# How a minibinder fits a cupin domain

The starting design is a 64-residue minibinder that lays its first helix across a cupin domain-containing protein from Burkholderiales genera incertae sedis. A second helix sits alongside, and a loop and short strand follow an edge of the target.

Target sequence: MSFVQHAVRFSVANPGSFEALMEHRFFHPALDRAASGKLFLREAMRLTGAEISMNRMPPGRAVPFMHRHRVNEEIYIFIAGEGEFQVDDEHFRVRAGTVVRVDPVAARSWRATGAAPLDYIVIQVPAGGYVGAGAIDDGVLLDKKPAWSPNAPVDAPTA

Starting binder sequence: MKEKRQATAKEQQQIEAAFWVAYQVMSDDDVSDEEKEEVVGKLKAYLDELEEKGIVPAIVFEEE

Predicted structure:
């Protein structure tokens, strides 16, 4: 069953916990190998302005080389575990609550350093692509009032 | 002579997925050196195929 539900003007993803990412397997035909621990959201949710991935890096694993991007900046949001992040010639500790933004041109890499997996979200967006001066300029207040469930919330609707 | 073009979003997702697969193998101490060499070779062949088709990835490795 799909973890994404599409409605007319929105979609909802329920891929499970970061622990469940190890159950999201994919096969890469060029490498003739399956892997798990990474889930891409752009195509699955039909995102239009970003690529977002959910990631679990097992303890002791690492990105073994440096890379950079041509256009997109990347934002790394660390959820759980401990790691080390490197940008150009600088390196520093990351942990739950750490957020790292990296310019496209900057070389980067990271590794899991703790006994627990390193869980994180990566967001890729075109550098300089954000529209508006801030959230308040783009937001529109409506007269319609919210109508909440009288009891516990219900699950998202299915298509 | 092939003209170069940017990878589409779907192609870029496949490229990033290939690197993720390679990362997991290359940094796993329980994987044999022989198997690591095989995966690296397949990754290189994949990237060479993209280059032959004139597909330019969003990711750059030219400096390191």
């Amino acid at each position: 069953m799909s973890f994404v539900q599409h409605a007319v003007r929105f979609s909802v993803a329920n891929p499970g916990s970061f622990e469940a990412l190890m159950e999201h397997r994919f096969f890469h035909p060029a490498l003739d190998r399956a892997a798990s621990g990474k889930l891409f959201l752009r195509e699955a949710m039909r995102l239009t302005g970003a690529e977002i991935s959910m990631n679990r890096m097992p303890p002791g694993r690492a990105v073994p080389f440096m890379h950079r991007h041509r256009v997109n900046e990347e934002i790394y949001i660390f959820i759980a575990g401990e790691g080390e992040f490197q940008v150009d010639d600088e390196h520093f500790r990351v942990r739950a609550g750490t957020v790292v933004r990296v310019d496209p041109v900057a070389a980067r890499s990271w590794r899991a350093t703790g006994a627990a997996p390193l869980d994180y979200i990566v967001i890729q967006v075109p550098a300089g692509g954000y529209v508006g001066a801030g959230a308040i300029d783009d937001g529109v207040l409506l007269d319609k009032k919210p109508a909440w469930s009288p009891n516990a919330p219900v699950d998202a609707p299915t298509a | 002579m092939k003209e170069k073009r940017q990878a589409t979003a779907k192609e870029q997702q496949q490229i990033e997925a290939a690197f993720w697969v390679a990362y997991q193998v290359m940094s796993d101490d329980d994987v044999s050196d022989e198997e690591k060499e095989e995966v690296v070779g397949k990754l290189k062949a994949y990237l060479d195929e993209l280059e032959e088709k004139g597909i330019v990835p969003a990711i750059v490795f030219e400096e390191e």

On the first helix, binder W20 rests against target F26, G37, K38 and R56, while binder F19 and Y23 meet the target loop around F65. The second helix faces the target from H28 to R33. Binder A58 and V60 form backbone hydrogen bonds with target R70 and R68, respectively.

All structures and binding outcomes here come from computation, not experiment. Each variant is built on the best design so far, called the reference, and compared with it. Replacements are always in the binder.

## The strand and the loop before it

The first replacement is V60E, at a valine whose side chain lies against target R68 and R70. The call for V60E is that predicted binding is up. Glutamate keeps the backbone bond and packing and adds a salt bridge to target R70, although binder S27 loses contact with target A62. An acid beside these arginines plausibly explains the gain, and V60E enters the reference.

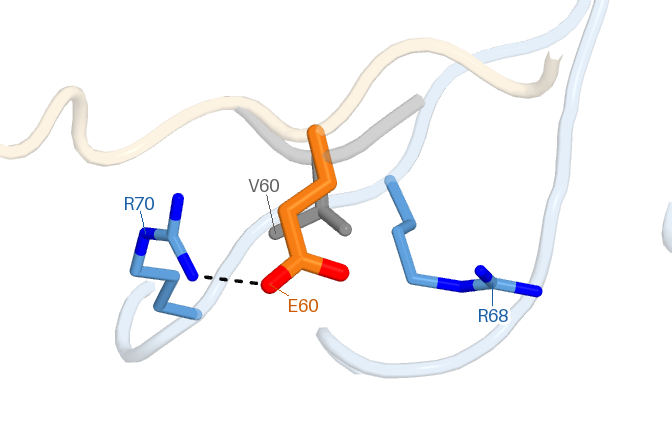
V60E beside target R68 and R70, with the old side chain gray, the new one orange and target residues blue. The close-ups each come from a single predicted structure, whose polar contacts are dashed; a bond that most other predictions lack is treated as absent in the text.

A18E+E60G changes a first-helix alanine touching target H28 and L31, along with the glutamate bridging to target R70. Probably, the pair leaves the binder holding the target far less tightly. Binder G60 keeps only the backbone bond, E18 also reaches target A30, and binder Q14 loses its hydrogen bond to target H28. Crowding at position 18, the lost salt bridge and a floppier strand could each contribute.

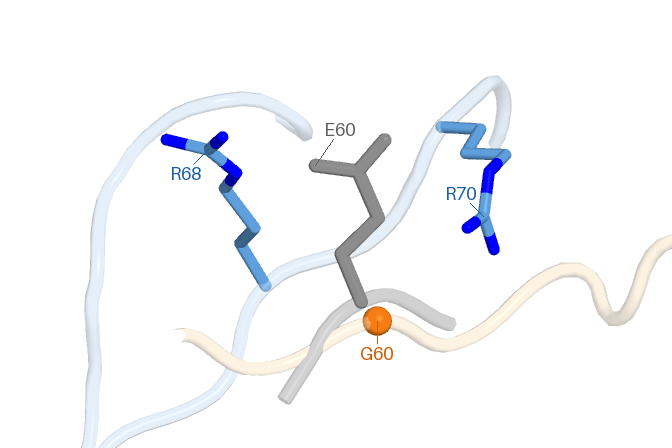
E60G with target R68 and R70.

In S27A+E35K+A58R, the original serine touches target R61, the glutamate grazes target R33, and the alanine bonds to the backbone of target R70. Assuming the binder acquires all three, the complex is expected to be less stable. Binder A27 gains a backbone bond to target R61, but K35 has no lasting contact, R58 adds none, and some packing on target R61, P64 and F65 disappears. Added positive charge may suit this arginine-rich surface poorly.

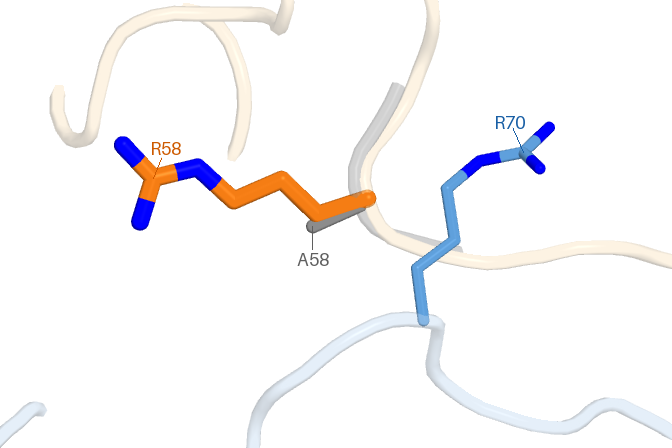
A58R with target R70.

Q24T+A58Y replaces the same alanine and a first-helix glutamine that hydrogen-bonds to the backbone of target S36. This variant is predicted to bind about as tightly as the reference. Threonine gives up that bond, while tyrosine adds packing against target V71. A loss and a gain may cancel, or both may matter little.

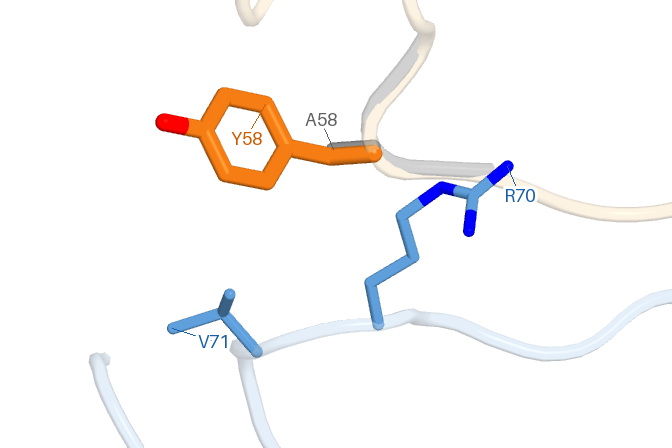
A58Y with target R70 and V71.

A17Q+S27N+A58D alters an alanine lying on target F26, the serine beside target R61 and the alanine paired with target R70. Under these replacements, predicted affinity goes up. Binder D58 hydrogen-bonds to target H69 and N72 and to the target backbone from R70 to N72. Binder Q17 extends to target F40, and binder N27 bonds to the backbone of target A62, though binder D28 loses its salt bridge to target R61.

A short carboxylate is well suited to accepting hydrogen bonds from a turn in a chain, so aspartate is an attractive explanation, but this variant does not isolate it. All three replacements join V60E in the reference.

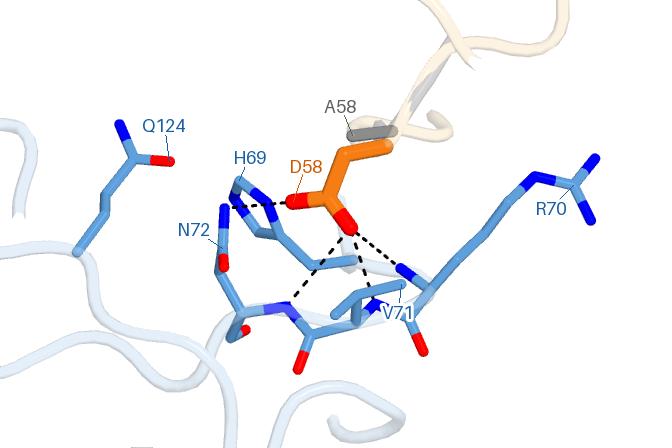
A58D with target H69, R70, V71, N72 and Q124.

## The first helix and its flanks

V31L changes a valine between the helices that only brushes target R33. When it is introduced into the reference, modelled binding is essentially unchanged. Leucine is just as peripheral. Binder V21 and V25 lose their packing on target R33 and binder E35 loses its salt bridge there, suggesting that these contacts are dispensable.

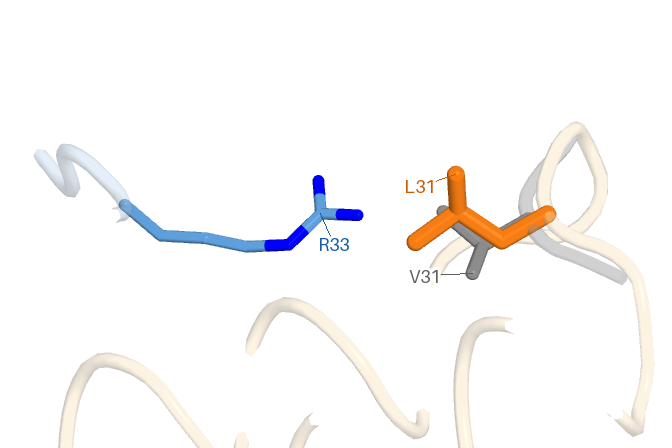
V31L with target R33.

F19W+Q24Y+E62D replaces a phenylalanine on target F65, the glutamine at target A35 and S36, and a glutamate just past the strand that bridges to target R68. Here the prediction is that binding stays flat. Tryptophan meets target V63, H67 and W110 instead, tyrosine hydrogen-bonds to target S36, and aspartate keeps a backbone bond to target M66 but loses the salt bridge. The variant seems to trade contacts for others of similar worth.

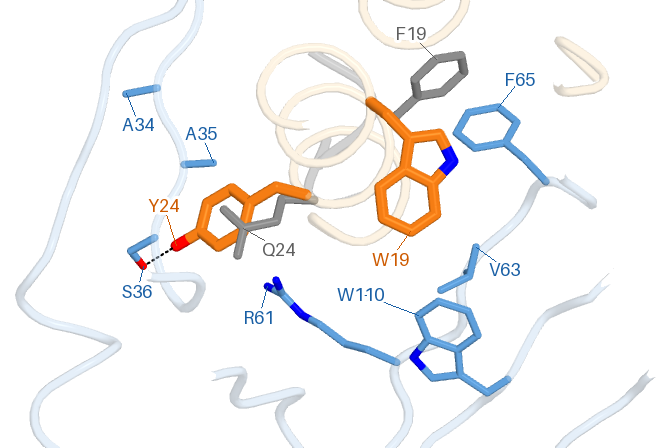
Q24Y and F19W with target A35, S36, V63, F65 and W110 among the surrounding residues.

M26L replaces a methionine resting on target P64. It probably leaves the binder holding the target just as tightly. Leucine covers the same proline, so either nonpolar side chain appears adequate.

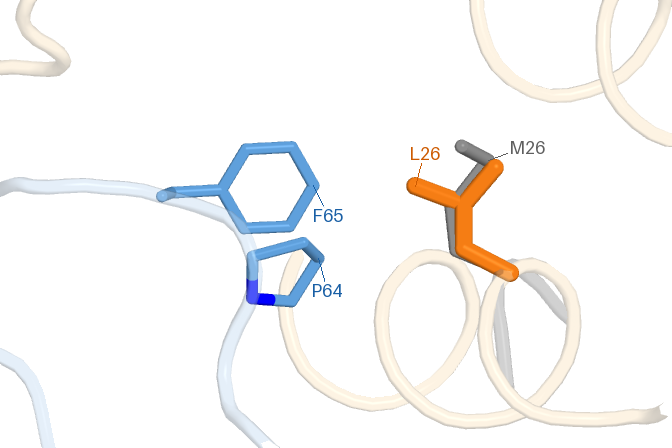
M26L with target P64 and F65.

Q12N+Q24E changes one glutamine that skims target H69 and another that sits at target A35 and S36. With both in place, the complex is expected to be more stable. Binder N12 has no persistent target contact, and E24 repeats the contacts of the glutamine, so the contacts do not explain the gain. Longer-range attraction between binder E24 and target R61 is one possibility. Both replacements are carried forward.

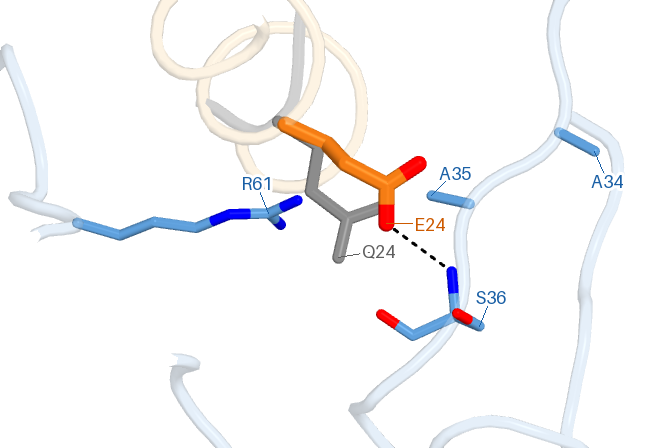
Q24E with target A34, A35, S36 and R61.

A9W+E24R replaces an alanine against target R42 and the new glutamate at target A35 and S36. This variant is computed to bind far less tightly than the reference. Tryptophan spreads onto target A50 and E51, and binder Q13 loses its hydrogen bond to target R42. Arginine still bonds to target S36 but leaves target A35. Excess bulk at position 9, positive charge near target R61, or both may be responsible.

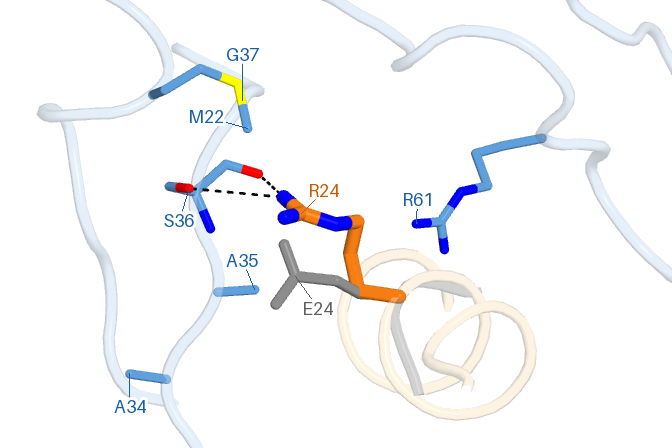
E24R with target M22, A34, A35, S36, G37 and R61.

Q17M+I59G changes the glutamine on target F26 and F40 and a strand isoleucine on target H67 and H69. Under this pair, predicted affinity holds steady. Methionine keeps both aromatic partners, while glycine only skirts target R68 and H69. Either the isoleucine contributes little or methionine makes up for its loss.

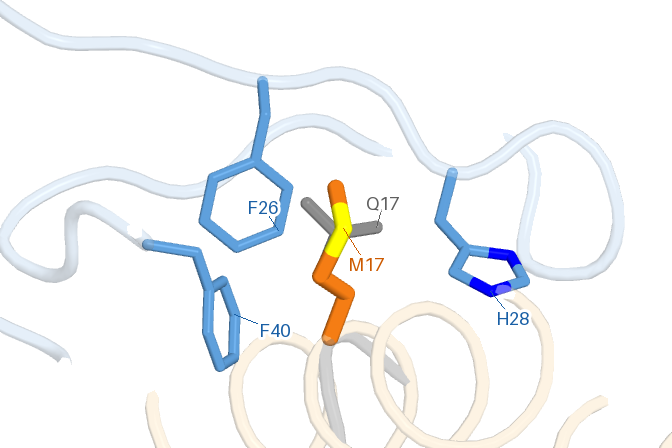
Q17M with target F26, H28 and F40.

## Along the target edge from R68 to N72

E60V restores the original valine where the reference's glutamate now makes only the backbone bond to target R68. When it is introduced, computed binding is left about the same. Valine again lies against target R68 and R70. The earlier advantage of glutamate apparently depends on context, since its salt bridge is already absent from this reference. Binder E60 stays.

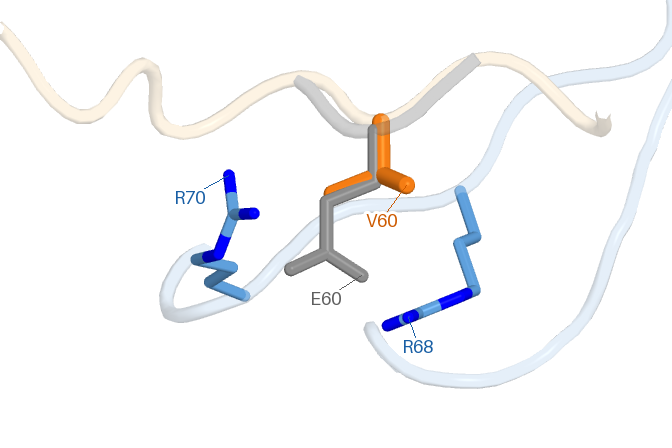
E60V with target R68 and R70.

E60Q removes the charge from the same residue, paired with target R68, while keeping its shape. The call for E60Q is no real change in predicted binding. Glutamine retains the backbone bond and rests on target R68 and R70, again suggesting that charge here is now optional.

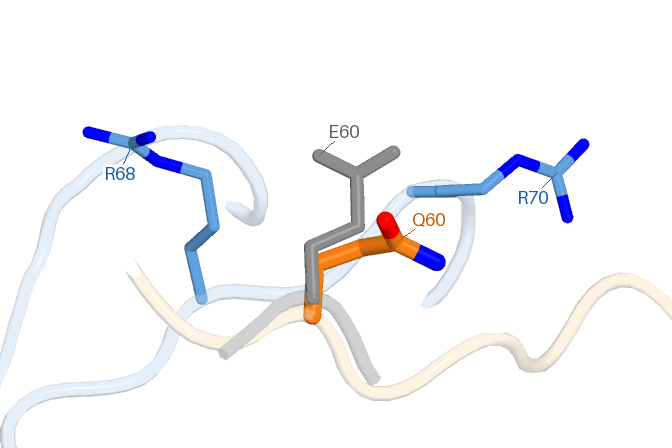
E60Q with target R68 and R70.

E24Q+D58L replaces the glutamate at target A35 and S36 and the aspartate bonded along target H69 to N72. The likely result is a binder that holds the target less tightly. Binder Q24 keeps the contacts at its position, whereas L58 retains only the backbone bond to target R70 and packing on target V71. Leucine's side chain cannot hydrogen-bond, which is the likelier cause, though the lost charge at position 24 may contribute.

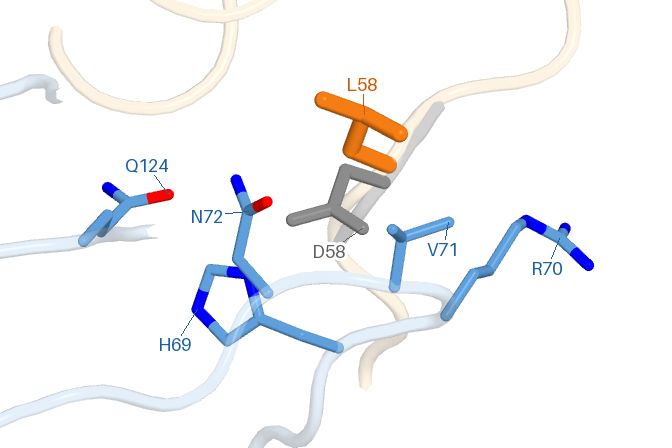
D58L with target H69, R70, V71, N72 and Q124.

D58Y changes only that aspartate, with its bonds to target H69 through N72. Assuming the binder acquires it, the modelled complex will be less stable. Tyrosine keeps just the backbone bond to target R70. This replacement isolates position 58 and supports the inference that aspartate's hydrogen bonds matter. It also fits the earlier variant containing A58Y, where there were no such side-chain bonds to lose.

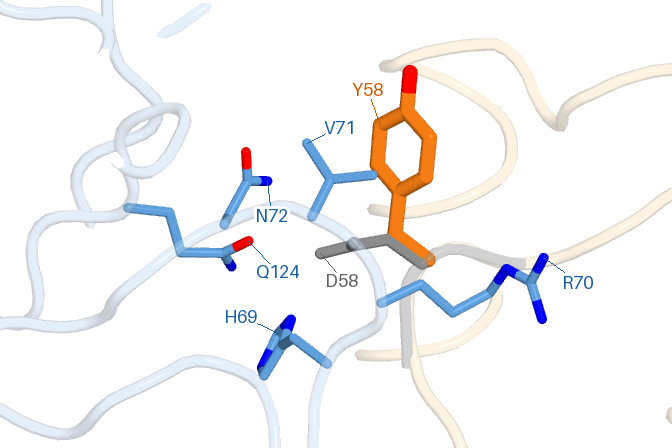
D58Y with target H69, R70, V71, N72 and Q124.

## Across both helices and the strand

E35F+V39T replaces second-helix residues that lean on target R33, the glutamate also forming a salt bridge. The variant is expected to bind about as tightly as the reference. Phenylalanine stays against target R33 without the charge pairing, and threonine merely grazes target L31. As with V31L, this patch appears tolerant.

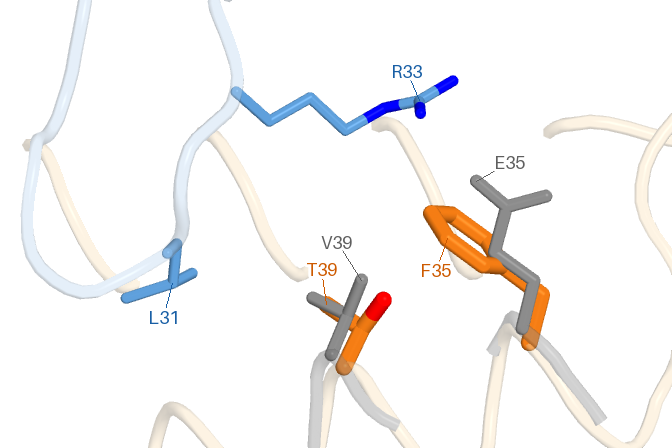
E35F and V39T with target L31 and R33.

A9L+Y23I+Y46N changes the alanine at target R42, a tyrosine nestled among target M57, R61, A62 and P64, and a second-helix tyrosine on target H28 and A30. Under these replacements, computed affinity goes down. Leucine still meets target R42, but isoleucine shifts to target R61, V63 and F65, and asparagine scarcely reaches the old partners. Binder K10 also loses its packing on target E43. Removing broad aromatic surfaces is a plausible cause, although added bulk at position 9 cannot be excluded.

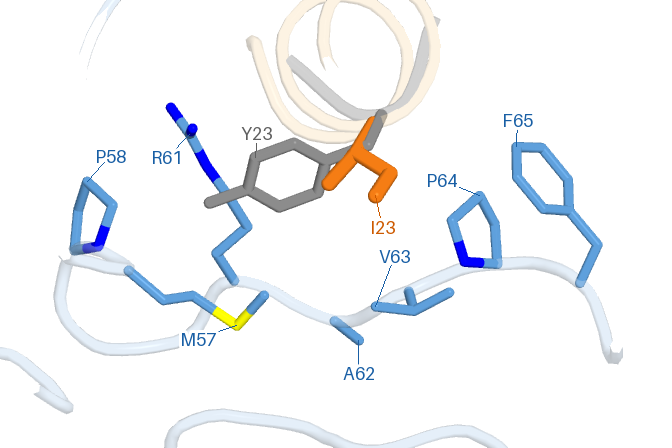
Y23I with target M57, P58 and R61 through F65.

Q6K+E60F alters a loop glutamine with no regular target partner and the glutamate paired with target R68. When both enter the reference, predicted binding is essentially unchanged. Lysine likewise finds no partner. Phenylalanine keeps the backbone bond and covers target R68, H69 and R70, while binder F61 leaves target F65. Extra packing at position 60 seems to bring little net benefit.

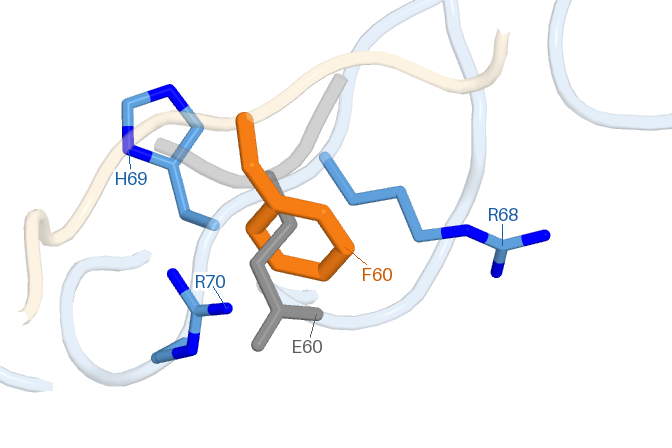
E60F with target R68, H69 and R70.

V39E+D58H+F61I replaces the valine on target R33, the aspartate at target H69 to N72, and the strand phenylalanine on target F65. The prediction for this set is that binding is down. Glutamate gains a salt bridge to target R33 and isoleucine still touches target F65, but histidine keeps only the backbone bond to target R70. As with leucine and tyrosine at position 58, the loss of aspartate's hydrogen bonds is the likely reason.

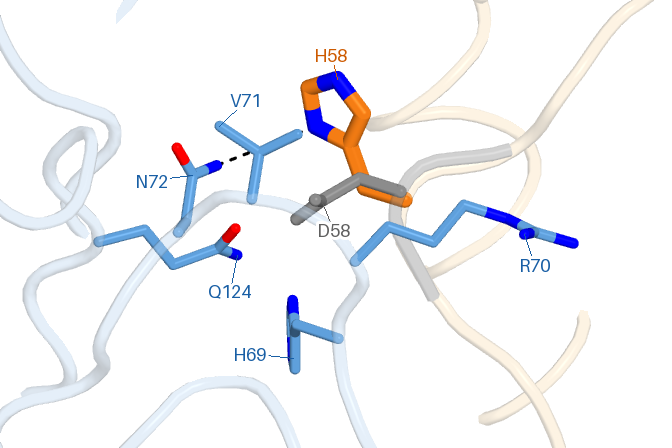
D58H with target H69, R70, V71, N72 and Q124.

## The whole interface

The best design carries Q12N+A17Q+Q24E+S27N+A58D+V60E. It is predicted to bind far better than the starting design, and its interface is modelled with confidence.

Final binder sequence: MKEKRQATAKENQQIEQAFWVAYEVMNDDDVSDEEKEEVVGKLKAYLDELEEKGIVPDIEFEEE

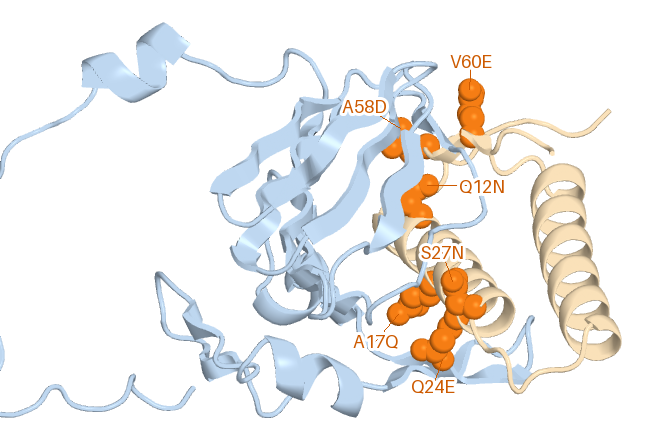
The final complex, with the target pale blue, the binder pale orange and side chains that differ from the start shown as orange spheres.

The predictions most clearly favor aspartate at binder position 58, hydrogen-bonded to target H69 through N72, followed by a strand that pairs with the target backbone. Glutamate at binder position 60 helps in the starting design, but valine, glutamine and phenylalanine serve comparably in the later one.

On the binder's helices, the favored design keeps small side chains at 9 and 18 and tyrosines at 23 and 46, with glutamine at 17, glutamate at 24 and asparagine at 27. These preferences come from combined replacements and are less certain. Binder W20 and V21 provide central nonpolar packing but are never varied, while position 26 accepts methionine or leucine.

The predictions argue against trading binder D58 for leucine, tyrosine or histidine. More tentatively, they disfavor bulk at binder positions 9 and 18, glycine at 60, and positive charge at 24, 35 or 58, where the binder faces the target's arginines.